Designing a nanobody against SLAM family member 6

The target is the Ig-like V-type domain of human SLAM family member 6, a receptor on immune cells.

Target sequence: GESVTLPLEFPAGEKVNFITWLFNETSLAFIVPHETKSPEIHVTNPKQGKRLNFTQSYSLQLSNLKMEDTGSYRAQISTKTSAKLS

Starting nanobody sequence: EVQLVESGGGLVQPGGSLTLSCAASGFTFSSKTMAWYRQAPGKKRELVAGIRSDGITHYMDSVKGRFTISRDNAKNSVYLQMNSLRAEDTAVYYCARLGSGYRPEEYYYHWGQGTLVTVSS

In silico complex, binder last:
């Protein structure tokens, strides 16, 4: 098992209301960032969730990679102006 | 001890409506983001909607425009109003509280027992 970091381009200077990470188009993690306190995070699958970590920019880190982790990963960023896909 | 108790599920015909409720205890409800998840038979659990402590809401595309999440901090409760229900909305619906922090041990996996919603003709 090796590890991977999937980057997220966090929009600087814009308030982000939510970040949703998707694995094969299903929810993986639901994140509410906060500027002055710890973010709020919920991971959909606890078994996979034990291998998930997030950077301060909310890039996804997945450790101890397994074949079942193969798939498409996307992040949805919800701001006051629009939602973004990365 | 954190407790989340879902209620309001039932059998409804396509196009119908239901309101789900989640009563929360054991934590400072007004300071936490709450979410609804669902799990259809044989499917993975998925996020449905979330609501921040300040009232800002998020909906997954599959339910946007049909479902409304709301909260009542005086009653320590979160609600999901489901309208225009479809057969694919059939699932056990779970209330969840988001955790605080960056580490897996801080990600709360607390779920209620779930409430079953069946949409069938």
């Amino acid at each position: 098992g090796e590890s991977v970091t999937l980057p997220l381009e966090f929009p600087a200077g814009e308030k982000v209301n939510f970040i949703t990470w998707l694995f094969n188009e299903t929810s993986l993690a639901f994140i509410v960032p906060h500027e002055t306190k710890s973010p709020e995070i919920h991971v959909t699958n606890p078994k996979q969730g034990k291998r998930l970590n997030f950077t301060q920019s909310y890039s996804l880190q997945l450790s101890n990679l397994k074949m079942e982790d193969t798939g498409s990963y996307r992040a949805q960023i919800s701001t006051k102006t629009s939602a973004k896909l990365s | 001890e954190v407790q989340l108790v879902e209620s309001g599920g039932g059998l409804v015909q396509p196009g119908g409506s239901l309101t789900l409720s989640c009563a929360a205890s054991g934590f400072t409800f007004s300071s936490k983001t709450m979410a609804w998840y669902r799990q259809a038979p044989g499917k993975k659990r998925e996020l449905v909607a979330g609501i921040r402590s300040d009232g800002i809401t998020h909906y997954m595309d599959s339910v946007k425009g049909r479902f409304t999440i709301s909260r009542d901090n005086a009653k320590n409760s979160v609600y999901l109003q489901m309208n225009s229900l479809r057969a694919e909305d059939t699932a056990v619906y779970y209330c969840a509280r988001l955790g605080s922090g960056y580490r897996p041990e801080e990600y709360y996996y607390h779920w209620g027992q779930g409430t079953l919603v069946t949409v069938s003709s």

Residues are numbered sequentially along each chain, without an antibody scheme. The site is mostly beta strand. The binder's CDR2 lies against target N17, F18 and T20, its CDR1 and framework meet target F30, V32, E40 and H42, and its CDR3 runs along target P39 to V43 and reaches target F54.

All structures and changes in binding here come from computation rather than measurement. Each mutant is made from the template, meaning the best design so far.

Problem. Does the R52A, I56Q, T57W, L98W mutant gain or lose affinity relative to the starting template?

Solution. It is predicted to lose a great deal. In the template, binder R52 hydrogen-bonds to target N17, binder I56 rests on target F18, and CDR3's L98 sits among target F30, E40, I41 and H42. Binder T57 is peripheral. The mutant cannot be placed reliably, so lost CDR2 contacts and crowding by tryptophan are only possible causes.

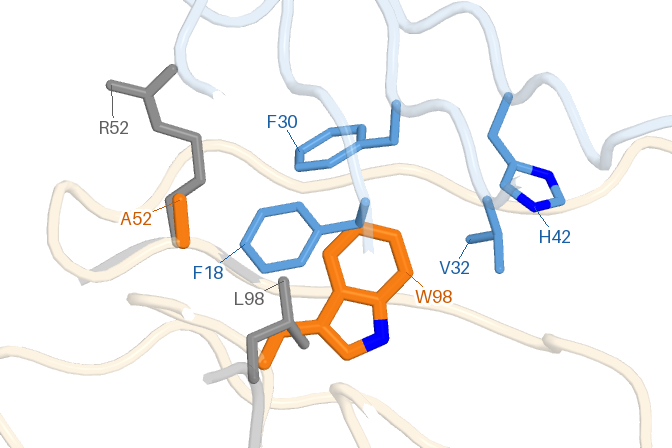
L98W and R52A near target F18, F30, V32 and H42, with the old binder laid onto the new pose, old side chains gray, new ones orange and target residues blue. Throughout, dashed lines are the polar contacts of just the one model drawn; the discussion ignores those that don't recur across predictions.

Problem. Is the combination T57R, A96L, Y102F, Y109V deleterious to binding?

Solution. No, it is predicted to be neutral, and the template stays. In CDR3, F102 keeps the tyrosine's contacts with target P39, F54 and Y58 and adds their neighbours, suggesting that the hydroxyl is dispensable. Binder L96 still meets target H42, while binder positions 57 and 109 remain marginal. Hydrogen bonds gained and lost elsewhere may cancel.

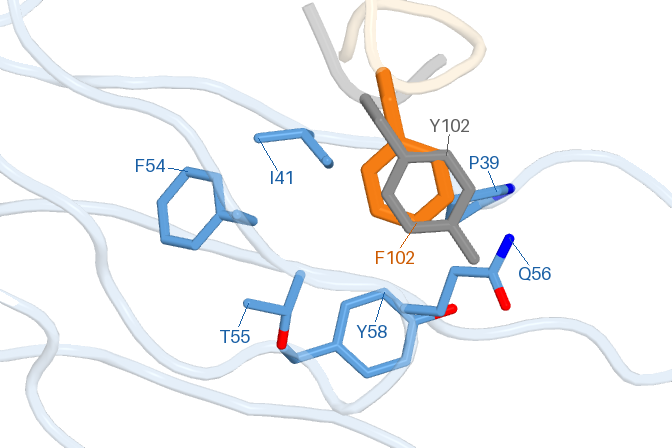
Y102F beside target P39, I41, F54 and Y58.

Problem. Does K32R enhance binding to the target?

Solution. No, predicted binding is about the same, and the mutation is not kept. The CDR1 lysine only grazes target E40, whereas arginine forms a salt bridge with it. The pairing may barely repay the cost of taking water from both charges.

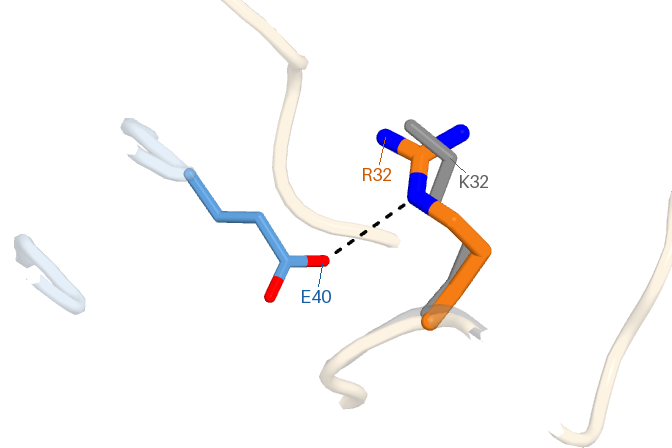
K32R beside target E40.

Problem. What happens to affinity when H58V is introduced?

Solution. Predicted affinity falls slightly. In CDR2, valine still touches target F18 and F30 but cannot make histidine's hydrogen bond to target T20, and binder M60 also leaves that threonine. The surviving nonpolar contact probably limits the damage.

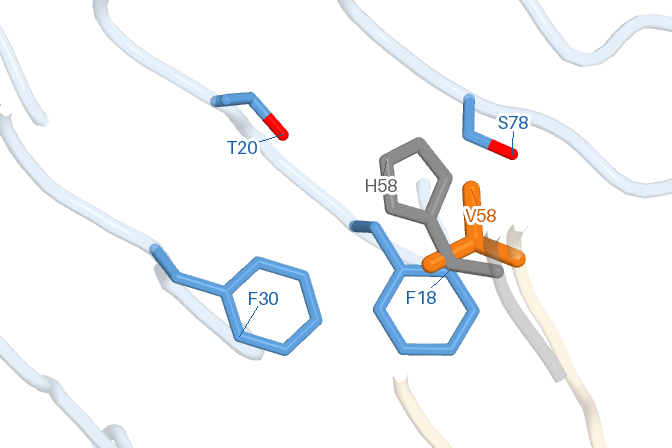
H58V with target F18, T20, F30 and S78.

Problem. Is binding preserved in the T33M, L98R, G99W, Y102L mutant?

Solution. No, it is predicted to be greatly reduced. In the template, binder T33 hydrogen-bonds to target E40, and binder G99 pairs its backbone with target I41, between the packing residues L98 and Y102 of CDR3. Added charge and bulk could disrupt this close fit, but no dependable structure emerges to show it.

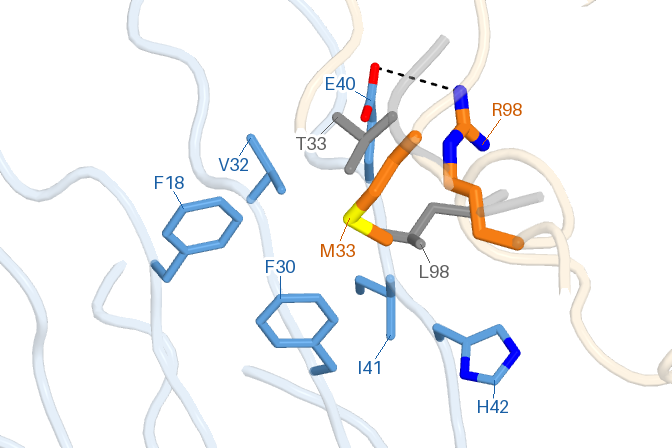
L98R and T33M near target F30, V32, E40 and H42.

Problem. Assume H58Y, G99S, S100Y and P104A are introduced. Is binding predicted to drop?

Solution. No, it is predicted to rise, and this mutant becomes the template. Binder Y58 keeps histidine's contacts and reaches a further hydrogen-bond partner, target Q76. In CDR3, S99 preserves the backbone pairing with target I41. Binder Y100, replacing a serine that made little contact, lies against target K37, S38 and E40 and hydrogen-bonds to the lysine.

Binder A104 meets target K50 and makes a backbone hydrogen bond to target N53, where proline hardly touched. Removing proline frees an amide and may let the loop settle, as binder Y102 and Y107 also gain bonds to the target's backbone. No single mutation can take the credit.

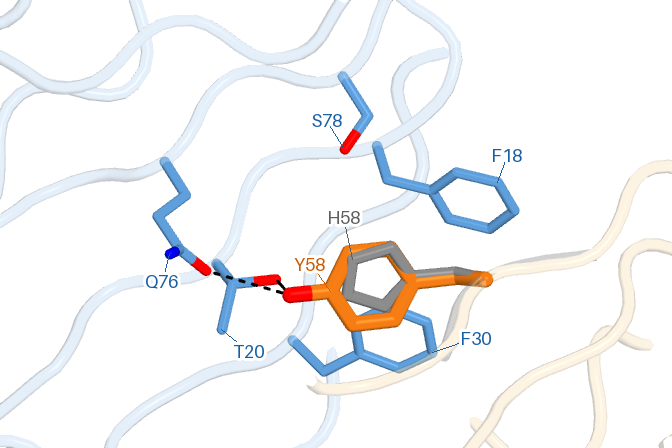
H58Y with target F18, T20, F30 and Q76.

Problem. Is affinity gained or lost with A35I, G101Y, Y102S and Y107V?

Solution. A large loss is predicted. Binder S102 gives up the ring's contacts around target F54 and Y58, and binder V107 no longer reaches target L52 or F54. Binder I35 extends to target H42, while framework Y37 loses its hold there. The new Y101 in CDR3 picks up target I41, N53 and F54, apparently without making up the difference.

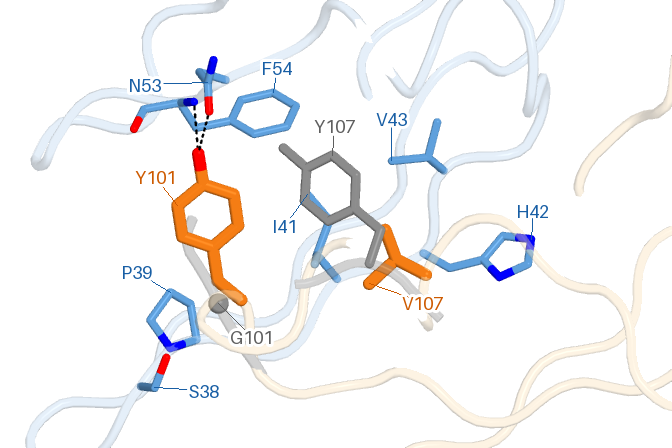
Y107V and G101Y near target P39, I41, V43 and F54.

Problem. Are T33D, L98S, Y102L and Y108S together deleterious?

Solution. Yes, severely so in the prediction. Binder Y108 was marginal, but the other mutations put an acid where threonine bonded to target E40 and shrink two well-packed CDR3 side chains. Repulsion and lost packing are plausible, though the mutant's placement is too uncertain to tell.

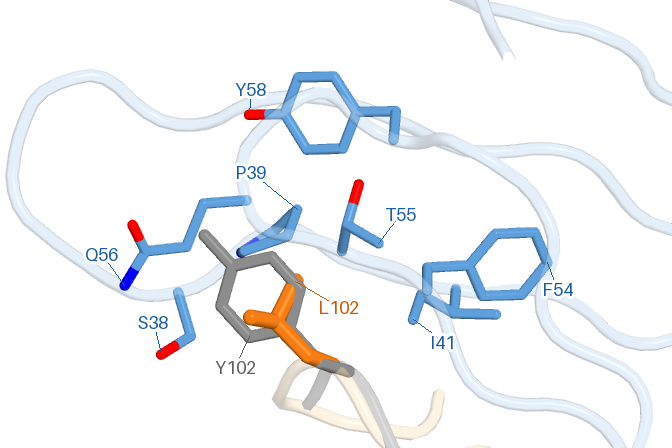
Y102L near target P39, F54, Q56 and Y58.

Problem. Does the L98S, Y100F mutant enhance binding?

Solution. No, it reduces predicted binding. Binder S98 hydrogen-bonds to target E40 and H42 but loses leucine's contact with target F30 and I41. Binder F100 keeps its packing and loses the hydrogen bond to target K37. New polar bonds seem a poor substitute for nonpolar burial, although either mutation could be responsible.

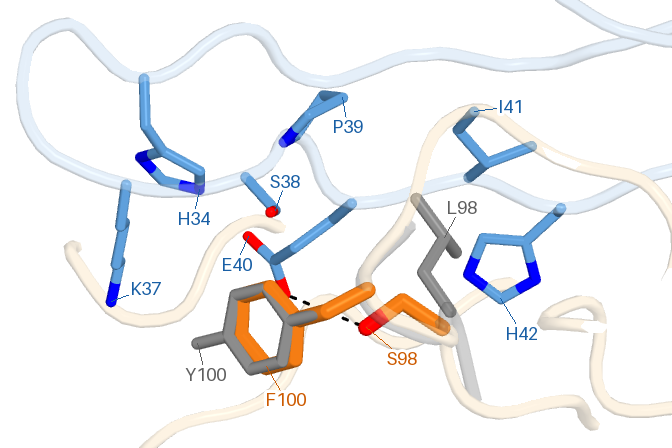
Y100F and L98S with target K37, S38, E40 and H42.

Problem. How does affinity respond to K32R with E105A?

Solution. Predicted affinity rises slightly, and both mutations enter the template. Binder R32 again turns a glancing contact with target E40 into a salt bridge. CDR3 position 105 has no lasting contact before or after. Since K32R alone was neutral on the earlier template, removing the glutamate may help, but the contacts do not show how.

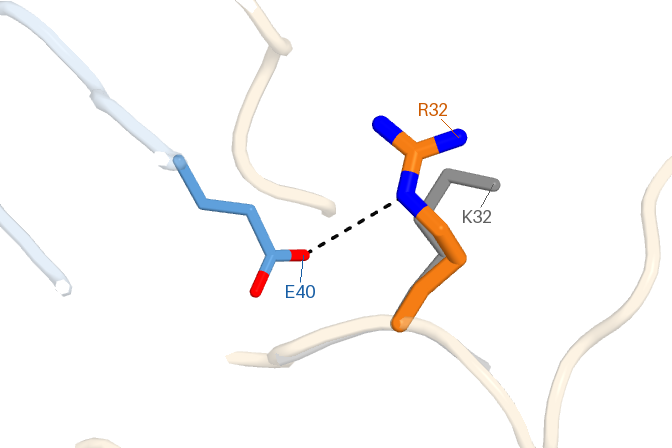
K32R and target E40.

Problem. Is binding preserved with G50I?

Solution. No, predicted binding is sharply reduced. The CDR2 glycine scarcely meets target F30, and isoleucine presses against it. Meanwhile binder T33, A35 and Y37 lose their packing on target V32, F30 and T44, respectively. The branched side chain probably acts as a wedge, making one contact at the expense of the surrounding fit.

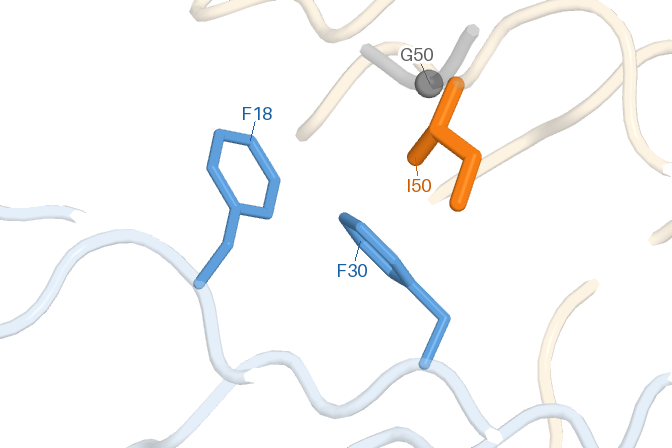
G50I beside target F18 and F30.

Problem. Suppose S31I, R32Q, T33N and Y102Q are introduced. Is binding expected to drop?

Solution. Yes, a steep drop is predicted. In CDR1, I31 finds no stable partner and Q32 loses the salt bridge to target E40, while binder N33 keeps a side-chain bond to that glutamate but loses the backbone one. Binder Q102 trades broad aromatic packing for a hydrogen bond to target N53. Both loops probably contribute to the loss.

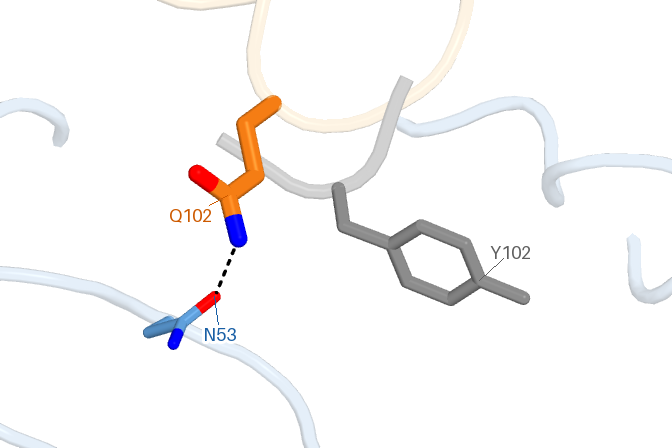
Y102Q near target N53, with the old binder laid onto the new pose.

Problem. Does the Y58K, Y102L, R103T, A104H mutant gain or lose affinity?

Solution. It loses predicted affinity. Binder K58 bonds to target Q76 and S78 but no longer to T20. Binder L102 drops target T55 and Q56, and binder T103 loses arginine's packing on target N53 and bond to target Q61. Binder H104 keeps alanine's contacts, so the other mutations are the likelier causes.

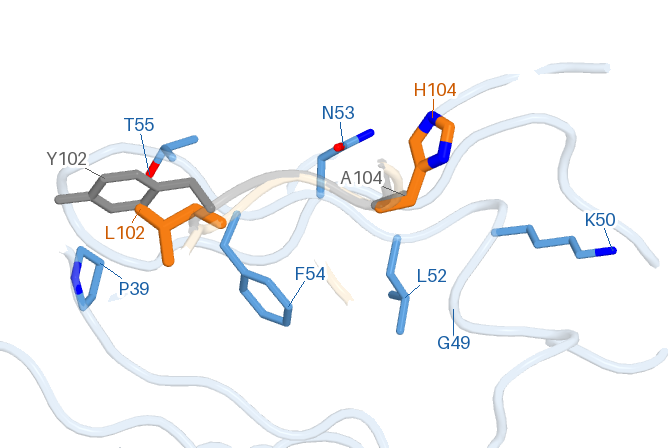
Y102L and A104H with target P39, K50, N53 and F54.

Problem. Is the set I56G, Y58H, Y100S, R103Y deleterious to binding?

Solution. Yes, it is predicted to be strongly deleterious. Glycine at binder position 56 removes the side chain that covered target N17 and F18. Binder H58, S100 and Y103 lose hydrogen bonds to target Q76, K37 and Q61, respectively, and the serine also gives up a ring's packing. These losses probably accumulate.

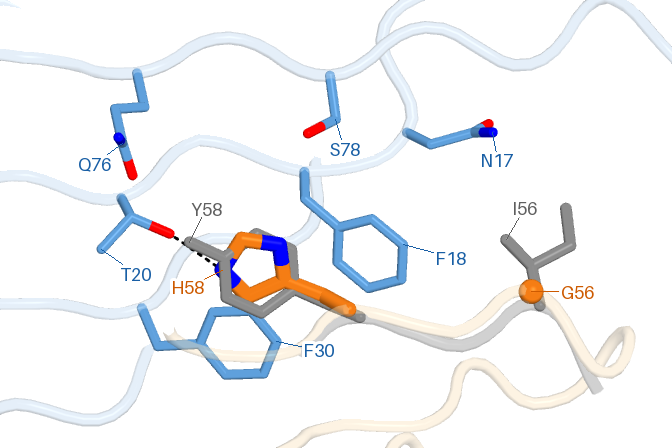
Y58H and I56G near target N17, F18, T20 and Q76.

Problem. Do R32K, Y58H, S99G and Y100S enhance binding?

Solution. No, they reduce predicted binding. Restoring these starting residues removes the salt bridge to target E40 and the bonds to target Q76 and K37, supporting the value of the newer residues as a group. The previous mutant shares Y58H and Y100S yet fares worse, which suggests an extra cost from I56G or R103Y.

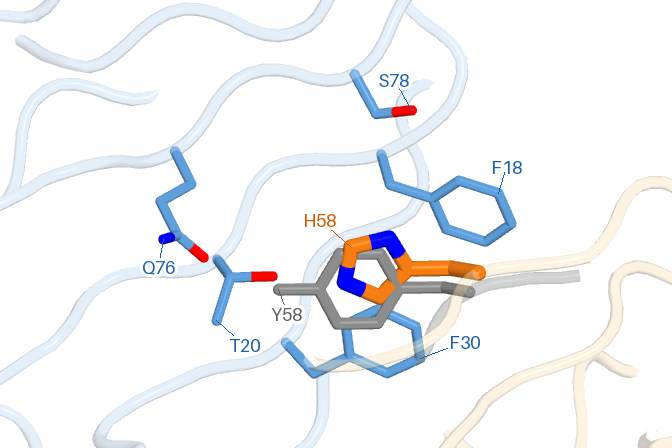
Y58H with target F18, T20, F30 and Q76.

Problem. What happens to affinity when the binder carries Y108E?

Solution. Predicted affinity rises, and this mutant becomes the template. The CDR3 tyrosine has no persistent contact, and glutamate only brushes target H42, so direct contacts do not explain the gain. The loop may sit better, since binder S99 adds a hydrogen bond to the backbone of target I41 and binder Y107 meets target G49.

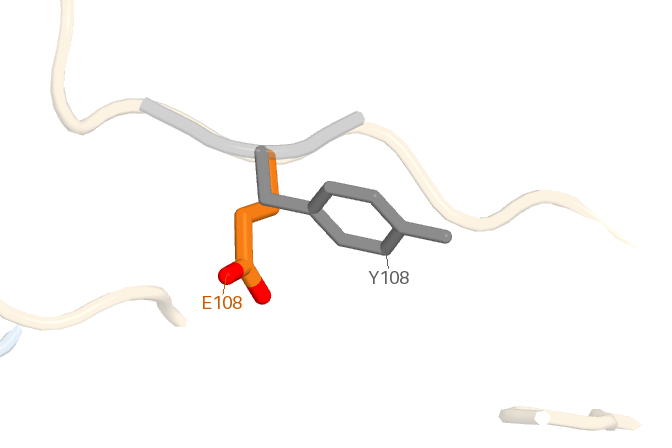
Y108E, with no target residue close enough to be drawn.

Problem. Is binding maintained with R32H, T33S, T57L and Y102V?

Solution. No, it is predicted to weaken. Binder H32 loses the salt bridge to target E40. Binder S33 keeps threonine's hydrogen bonds but, lacking its methyl, leaves target V32. Binder V102 retains the backbone bond to target F54 without reaching target T55, Q56 or Y58. Binder position 57 stays peripheral and probably matters least.

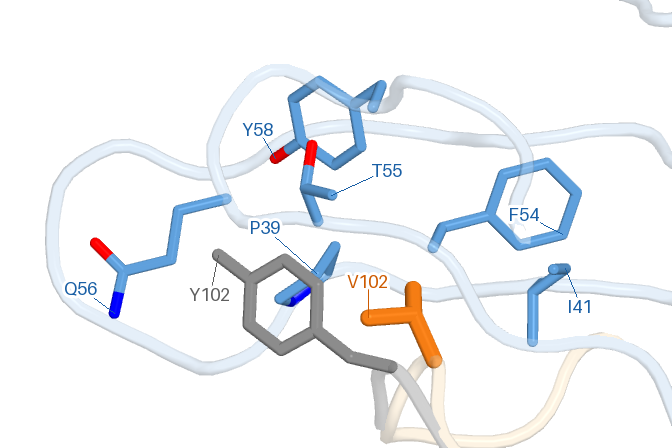
Y102V near target P39, I41, F54 and Y58.

Problem. Assume Y109D is introduced. Is binding predicted to drop?

Solution. Yes, it is predicted to drop. In this template, CDR3's Y109 rests on target V43 and P46, and aspartate keeps only the proline contact. A short, charged side chain seems ill suited to that nonpolar patch. Further away, binder R52 also loses a hydrogen bond to target N17.

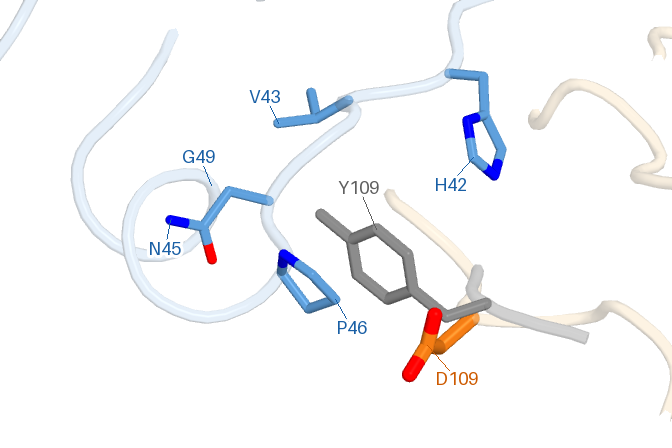
Y109D with target H42, V43, P46 and G49.

The best design is the template that emerges from Y108E. It carries K32R, H58Y, G99S, S100Y, P104A, E105A and Y108E, and is predicted to bind far better than the start, with a confidently modelled interface.

Final sequence: EVQLVESGGGLVQPGGSLTLSCAASGFTFSSRTMAWYRQAPGKKRELVAGIRSDGITYYMDSVKGRFTISRDNAKNSVYLQMNSLRAEDTAVYYCARLSYGYRAAEYEYHWGQGTLVTVSS

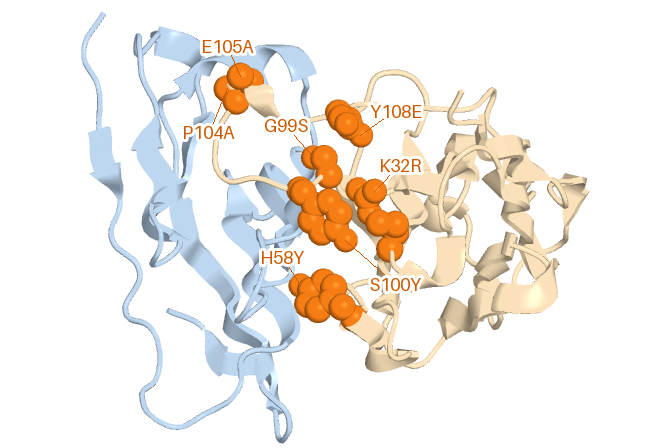
The whole final complex, with the target pale blue, the binder pale orange and side chains that differ from the start as orange spheres.

The predictions favor a CDR3 that pairs its backbone with target P39, I41 and F54 and covers the nonpolar surface around them. On the binder, that means leucine at 98, an aromatic ring at 102, and tyrosines at 100, 107 and 109. They also favor arginine at 103, a residue other than proline at 104, and glutamate over tyrosine at 108. Of these, only positions 108 and 109 are tested alone.

Outside CDR3, the favored binder has a ring at 58 that can both cover target F18 and F30 and hydrogen-bond to target T20 and Q76. It keeps R52 and I56 against target N17 and F18, and offers R32 and T33 to target E40. The changes to avoid are bulk at binder position 50, aspartate at 109, and combinations that replace L98 or remove the ring at 102. A new contact is no guarantee of better predicted binding, especially when it displaces the packing around it.